# A nanobody against a bacterial MobA-like NTP transferase domain-containing protein

Target sequence: MRRATDGSRLKPRLGPAAEAAVAGVILAAGASSRMGTNKMLLELDGESLVRRAVRRALAAGLAPVVVVIGHEPDRIRAELKDLAVEFVVNPDYTGPTSGSLHRGLNALGPEVGAAVVMLGDMVQVTRETLAMLVAAARGTDAPLVVSRYGDVTAPPLLFRRALFPELLAWTGEGCGKTVVKAHSHEAMYVDRPVALLADVDTPEDFAAAQNSST

Starting nanobody, numbered sequentially rather than by an antibody scheme: EVQLLESGGGEVQPGGSLRLSCAASGFESNNNDDSWYRQAPGKQREWVSTIFDDGTPVYAESVKGRFTISRDNAKNTLYLQMSSLRAEDTAVYYCATTERPVRVGYVNKYKSYWGQGTLVTVKP

Predicted complex (target, then binder):
Amino acid sequence: MRRATDGSRLKPRLGPAAEAAVAGVILAAGASSRMGTNKMLLELDGESLVRRAVRRALAAGLAPVVVVIGHEPDRIRAELKDLAVEFVVNPDYTGPTSGSLHRGLNALGPEVGAAVVMLGDMVQVTRETLAMLVAAARGTDAPLVVSRYGDVTAPPLLFRRALFPELLAWTGEGCGKTVVKAHSHEAMYVDRPVALLADVDTPEDFAAAQNSST
Amino acid sequence: EVQLLESGGGEVQPGGSLRLSCAASGFESNNNDDSWYRQAPGKQREWVSTIFDDGTPVYAESVKGRFTISRDNAKNTLYLQMSSLRAEDTAVYYCATTERPVRVGYVNKYKSYWGQGTLVTVKP
């Protein structure tokens, strides 16, 4: 366990305390041709899903925010052109999700001590959930902080830099599920209402709602 | 230089209330996210609440509905109003403030400051 402050008996801290940055890595490279429409660009209340995700990451204080793009990259860039983000291209976006995750993690400089990994089309990720993940990272030395919705774990996920080598060695779908399972005994969990998961559980349910409302 | 000083801790009966204060000095801007954390004996420090630079508050599930975070920018003071206190709320409470990240060249600057803590004891 690491102390966040250096003691109840020490003089007040003078000047800024340097802390490692917590980045946001937003996976937005995937294709969505199943519906003929890029899912990242589907809109709720006049705002694309990818823009919603990025704005919430920025509002939660994540820095840098790295957006991994692949399918229709210029459309995604245009959607986010006014936001303070960095783009990374995954030209192999038809491959497994791990490829996009690797590209996002490899773009992070050494000042980044942890990354919050999230999908660009997650509708119900809130500023509150992101804030809780960051706060857990600052309050503990856990290598992993996992969002948990009842009995289900799902993104957003916070990985401390110590786990980046394992994430980079992993190949597969999802946001590092295998690494999460391997480290579940030392993970910290952020419990969120089950209702948040239900709101994002299938693309078909979301797509049907969007088609009926437009 | 930035200094944070907590006050308002003390001993209280279950169901009671306390108001914690965190006086800040040496800041040159109001673009900060302000937080309360707590650490019980033998446990890891845990996040309690944050008020973002735009005034939006967020709370840990364990305190939602019982605690209220607020900030008085004129007095440069962060508050935590605690009510319906329980034995499990016994801890040293720390305030923390983080300047919003800014980009300097290609490196993001990220500055955090912490107080020394104030003890809250809720009798069993």

All structures and effects on binding described here were computed, and are plausible estimates rather than measurements.

## Round 1: T56L, T98V and V107L

Binder T56 in CDR2 grazed target R127, while T98 and V107 in CDR3 had no steady partners. Were the binder to take on T56L, T98V and V107L, the predicted result would be a large loss of binding. The variant could not be placed reliably on the target and was dropped. The sparse original contacts did not explain the loss.

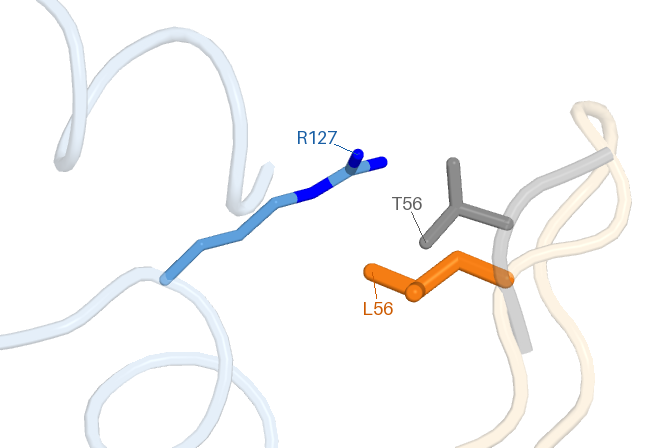
Binder change T56L beside target R127, with the old side chain in gray, the new one in orange and the target in blue. Dashes in these pictures mark polar contacts in a single prediction; only those that persist from model to model count as bonds in the text.

## Round 2: R100T, K109L and Y110P

Binder R100 hydrogen-bonded to the backbone of target A59, close to the like charge of target R127. Y110 lay against target A21 and R138, hydrogen-bonding to the latter, and K109 made no lasting contact. Given R100T, K109L and Y110P, the binder was expected to bind far worse. No dependable binding mode emerged, and the starting design remained the current lead. Removing two long hydrogen-bonding side chains at once may have been costly, but no single change could be blamed.

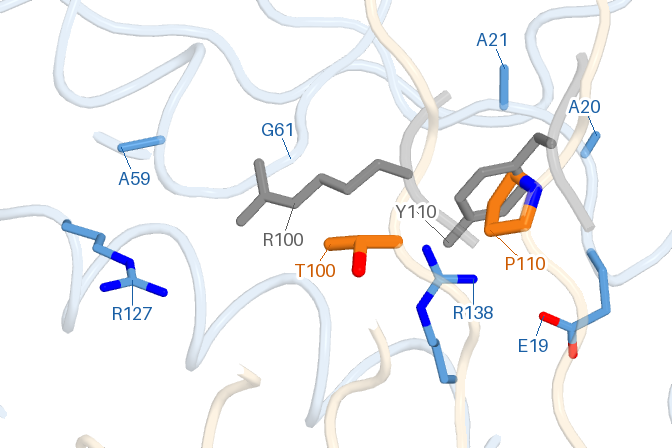
Binder changes Y110P and R100T, with target A21, A59, R127 and R138.

## Round 3: V58L, R100T and Y106L

Binder V58 rested on target E128, R100 bonded to the target's A59 backbone, and Y106 had no regular partner. If V58L, R100T and Y106L went ahead, the current lead was predicted to remain the better binder. The variant's placement was uncertain, and it was set aside. R100T had now featured in two losses, suggesting that the arginine's hydrogen bond was worth the nearby repulsion.

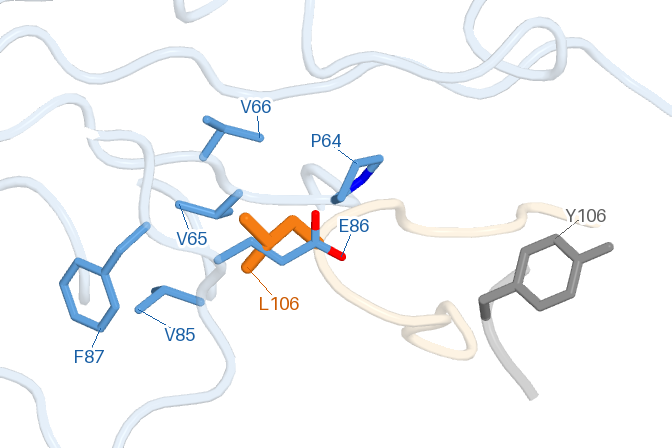
Binder change Y106L, laid onto the earlier design's pose, near target P64, V66, E86 and F87.

## Round 4: V58L, N108R and S112I

Binder V58, N108 and S112 touched target E128, A63 and E19, respectively. With V58L, N108R and S112I made, modelled binding was better, and the variant became the current lead.

The binder shifted, taking its K64 away from the like charge of target R192. L58 stayed on target E128, R108 had no steady contact, and I112 reached target R138 as well as E19. Isoleucine can cover the aliphatic stems of such charged residues, a plausible contribution, although the three changes were not separated.

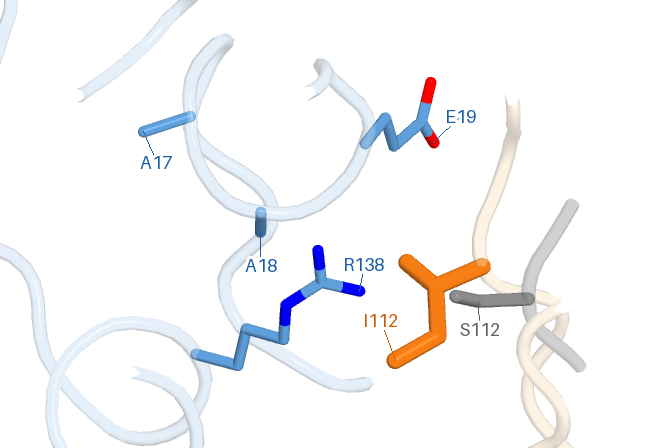
Binder change S112I, with target A17, A18, E19 and R138.

## Round 5: F52L

Binder F52 in CDR2 lay against R127 and A131 on a target helix. Provided F52L was present, the binder's hold was predicted to tighten greatly, and the change was carried forward.

L52 kept both partners as the binder resettled. Binder Q44 left target T140, R45 lost a hydrogen bond to the backbone of target R138, and Y110 left target A21. A gain despite these losses suggested that leucine fitted the helix surface better than the larger, rigid aromatic ring.

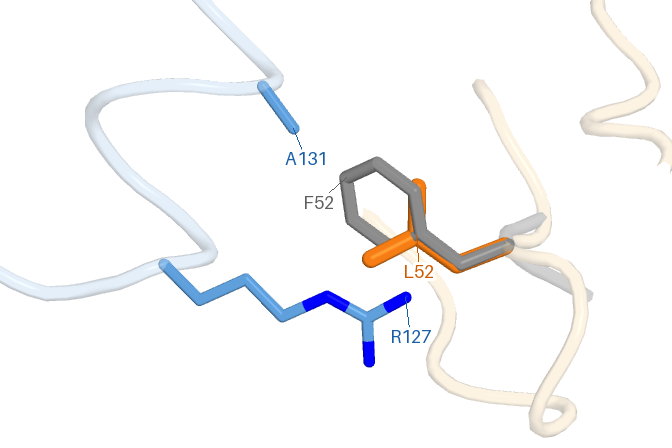
Binder change F52L at target R127 and A131, with the old binder laid onto the new pose.

## Round 6: L52F, D54T and Y59L

Binder L52 touched target R127 and A131, D54 formed a salt bridge with that arginine, and Y59 brushed target M132. Were the binder to adopt L52F, D54T and Y59L, a large loss of binding would be expected. No convincing complex formed, and the changes were discarded. Restoring phenylalanine probably undid the previous gain, and removing the aspartate's charge may have compounded this.

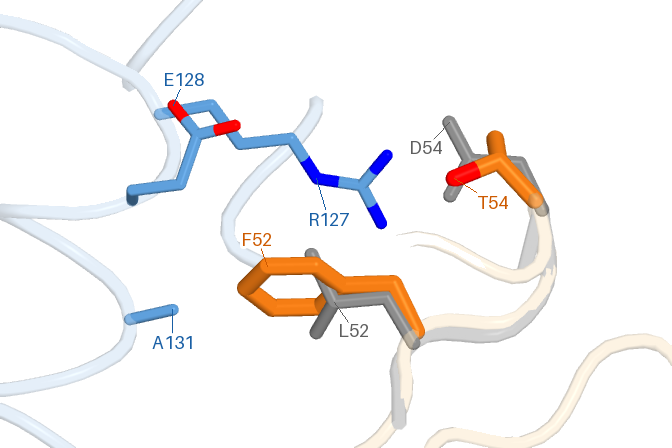
Binder changes L52F and D54T, with target R127, E128 and A131.

## Round 7: R108I, I112W and Y113K

Binder R108 skimmed target A21 and A63, and Y113 rested on target P16. I112 lay against target E19 and R138 and shared a main-chain hydrogen bond with target A17. Given R108I, I112W and Y113K, the binder was predicted to bind about as well as before, so the current lead stayed.

In a shifted pose, W112 retained only target R138, and K113 had no steady partner. However, I108 met target P64, and binder R103 gained a salt bridge with target E86. Gains and losses may have cancelled.

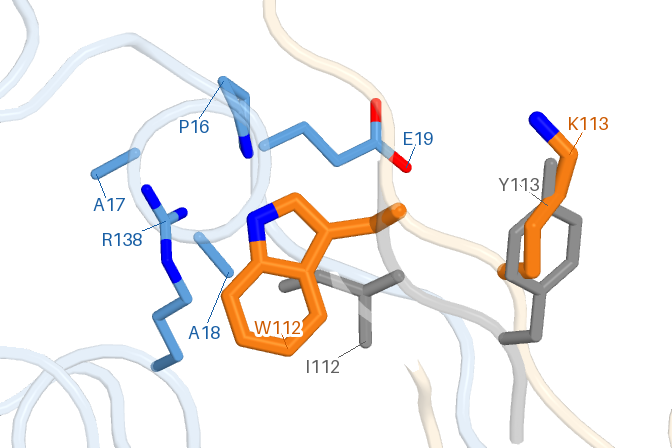
Binder changes I112W and Y113K, with target P16, A17, E19 and R138.

## Round 8: V107L

In the current lead, binder V107 leaned on target E111. If V107L went ahead, the variant was expected roughly to match that lead, and it was not adopted. L107 made no lasting contact, while a shift brought binder W47 onto target A136. The contact with E111 therefore seemed dispensable, or easily compensated.

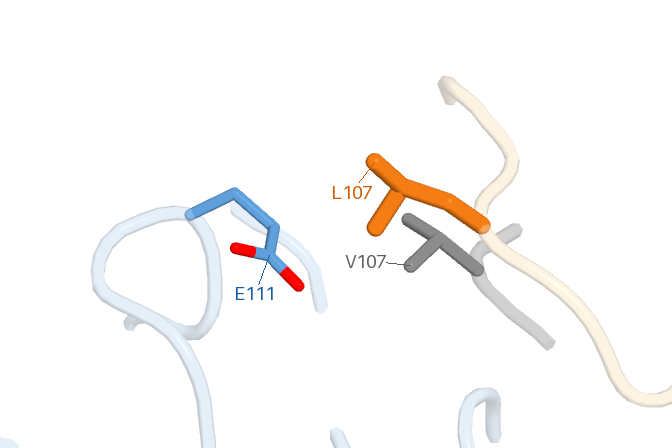
Binder change V107L beside target E111.

## Round 9: L52R, V107L and K109E

Binder L52 sat on target R127 and A131, V107 touched target E111, and K109 grazed target E19. With L52R, V107L and K109E made, computed binding was far poorer, and none was kept.

The binder adopted a different pose, with R52 salt-bridged to target E166, L107 against target R138 and R160, and E109 unpartnered. Since V107L alone had been neutral, suspicion fell on the charge changes. In the former pose, R52 would probably have been repelled by target R127, and E109 perhaps by target E19.

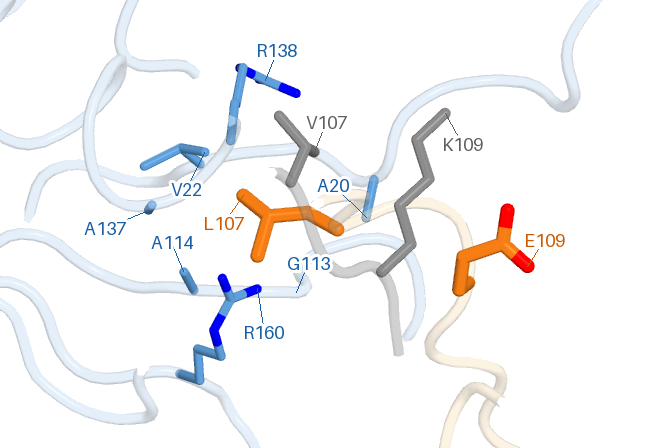
Binder changes V107L and K109E near target A137, R138 and R160, with the old binder laid onto the new pose.

## Round 10: T98V and Y110P

Binder T98 only just reached target R138. Y110 shared a main-chain hydrogen bond with target E19 and lay against target G61, also bonding to its backbone. Were the binder to take on T98V and Y110P, the predicted result would be improved binding. Both entered the current lead.

After a shift, V98 pressed against target R138, whereas P110 lost the hydrogen bonds and merely skimmed target A17 through A21. Valine's methyl group, replacing a hydroxyl, may have suited the arginine stem, and proline may have stiffened CDR3. Neither effect was isolated. Each change had earlier belonged to a losing combination, showing how little a group's result can say about one member.

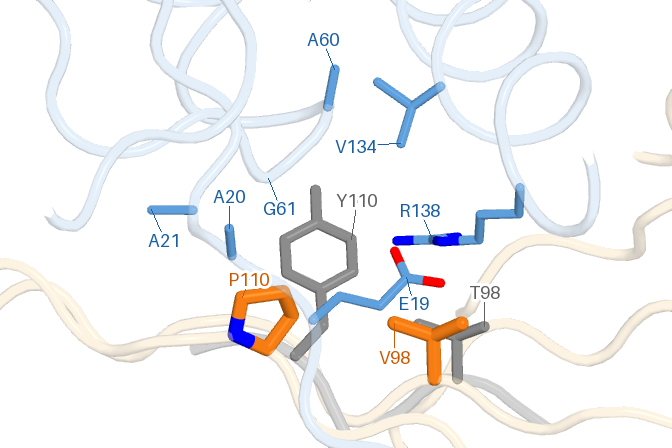
Binder changes Y110P and T98V, with target E19, A21, G61 and R138.

## Round 11: R100I, R103V and I112T

Binder R100 still bonded to the target's A59 backbone, R103 had no steady partner, and I112 engaged target A17, E19 and R138. Given R100I, R103V and I112T, the binder was expected to bind worse, and the current lead stood.

I100 and T112 made only glancing contacts, and V103 no steady one. As the pose moved, binder D33 replaced D54 in the salt bridge to target R127. Binder V107 and K109 gained target A84 and A21, while E61 and Y113 lost target D191 and P16. The new contacts apparently could not make up for those surrendered, including two hydrogen bonds to the target backbone.

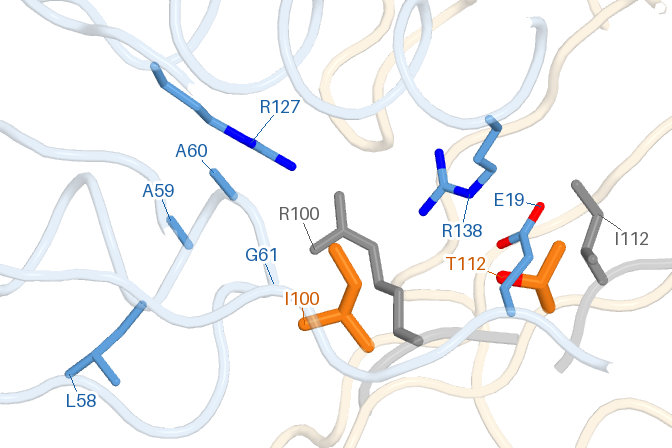
Binder changes R100I and I112T, with target E19, A59, R127 and R138.

## Round 12: L58N

Binder L58 lay across E128 and M132 on the target helix. With L58N present, the binder's modelled hold loosened sharply, and leucine was retained. The variant had no well-defined position on the target. Asparagine is close to leucine in size but polar, so this single change suggested that the site needed a nonpolar surface against the methionine and the glutamate stem.

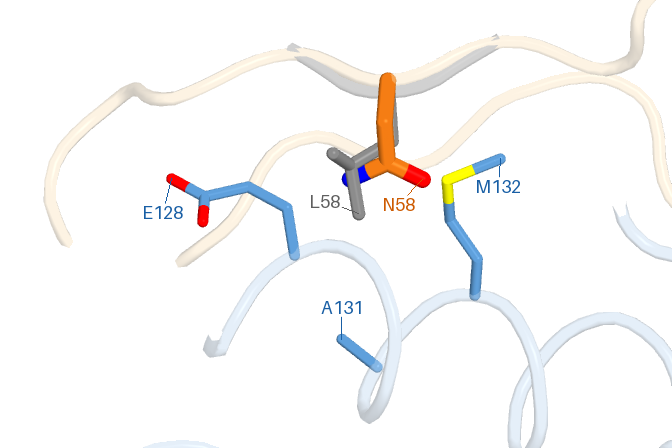
Binder change L58N, laid onto the earlier design's pose, with target E128, A131 and M132.

## Round 13: L52F and D54G

Binder L52 now rested on target A131, and D54 paired with target R127. Were L52F and D54G introduced, a large loss of binding would be predicted. The complex could not be modelled with confidence, and the pair was rejected. As in round 6, a bulkier residue on the helix coincided with the loss of a complementary charge, and either or both could have been responsible.

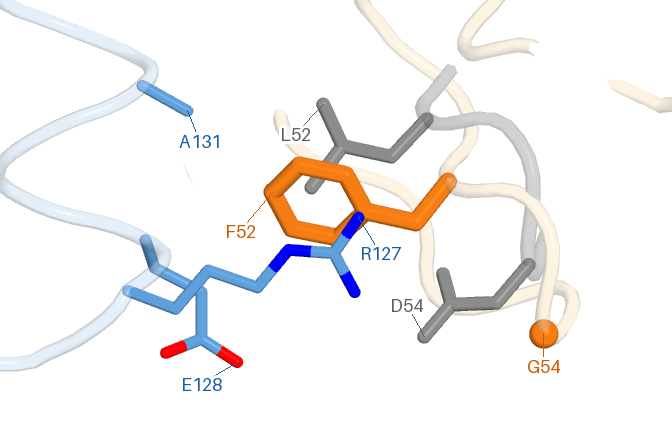
Binder changes L52F and D54G, with target R127, E128 and A131.

## Round 14: L52Q, D54Q and L58N

Together, binder L52, D54 and L58 covered target R127, E128, A131 and M132. Given L52Q, D54Q and L58N, the binder was expected to bind far worse. No reliable arrangement appeared, and the current lead was unchanged. Neutral amides offered neither hydrophobic surface nor negative charge, but L58N alone had been severely damaging, so the glutamines could not be judged separately.

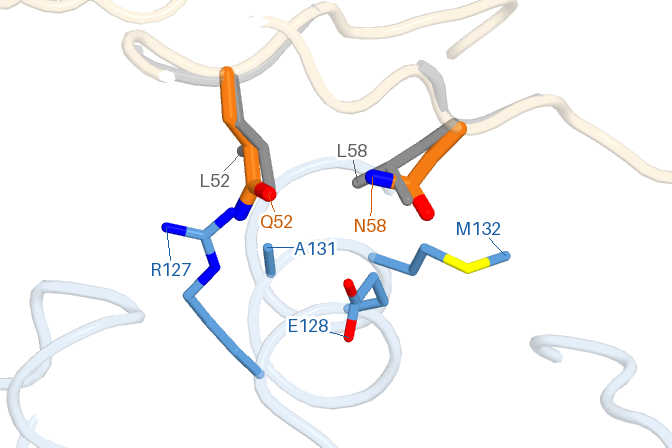
Binder changes L58N and L52Q, laid onto the earlier design's pose, with target R127, E128, A131 and M132.

## Round 15: D54G, P101R and P110T

Binder D54 bridged to target R127, P101 had no persistent contact, and P110 brushed target A17 through A21. If D54G, P101R and P110T went ahead, the current lead was predicted to be much the better binder, and it was kept.

Neither G54 nor R101 engaged the target steadily, and T110 grazed target E19, G61 and R138. A shift also parted binder E61 from target D191. The missing salt bridge was a likely contributor, though replacing two prolines may also have loosened CDR3.

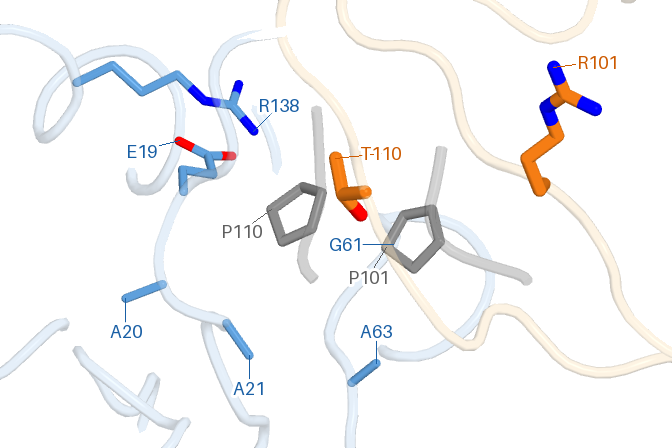
Binder changes P110T and P101R, with target E19, G61, A63 and R138.

## Round 16: P101I, P110Y and I112T

Binder P101 lacked a steady partner, P110 skimmed the target around E19, and I112 held target A17, E19 and R138. With P101I, P110Y and I112T made, predicted binding was poorer, and the changes were dropped.

In the adjusted pose, I101 remained unengaged and Y110 recovered its hydrogen bonds to the backbone of target E19 and G61. T112 kept only target R138. The restored bonds apparently did not offset the loss of isoleucine's contacts or the prolines' rigidity.

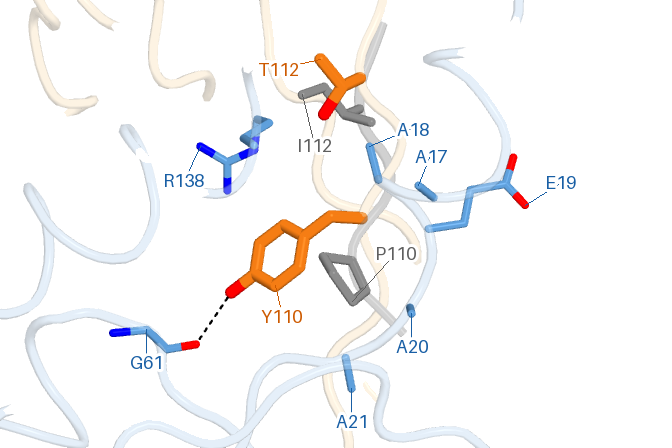
Binder changes I112T and P110Y, with target A17, E19, G61 and R138.

## The resulting design: F52L, V58L, T98V, N108R, Y110P and S112I

The best design was that of round 10, which included the changes from rounds 4 and 5. It had a confidently modelled interface and was predicted to bind far better than the starting nanobody.

Final sequence: EVQLLESGGGEVQPGGSLRLSCAASGFESNNNDDSWYRQAPGKQREWVSTILDDGTPLYAESVKGRFTISRDNAKNTLYLQMSSLRAEDTAVYYCATVERPVRVGYVRKPKIYWGQGTLVTVKP

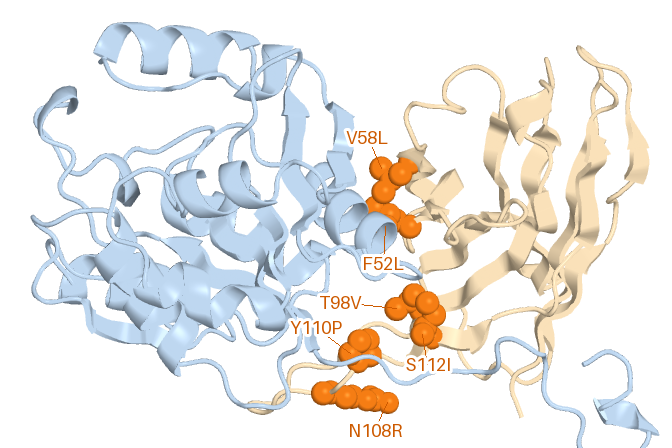
The whole final complex, with the target in pale blue, the binder in pale orange and side chains that differ from the start as orange spheres.

## What the predictions favored

Against the target helix spanning R127 to M132, the predictions favored leucine at binder positions 52 and 58, the two preferences supported by single changes. They also favored negative charge facing target R127, supplied by binder D53 and D54. Framework residues Y37, Q44, R45 and W47 extended the interface from target M132 to D141, but were never varied.

In CDR3, combined changes pointed to arginine at 100 for reaching the target's A59 backbone, and to a sizeable hydrophobic residue at 112 against target R138. Valine at 98 and proline at 110 were favored as a pair, while positions 107 and 108 appeared more tolerant.

The predictions argued against phenylalanine, and probably positive charge, at binder position 52, and against a polar amide at 58. Removing the charge at 54, replacing R100 or placing threonine at 112 also accompanied weaker predicted binding every time, though always alongside other changes.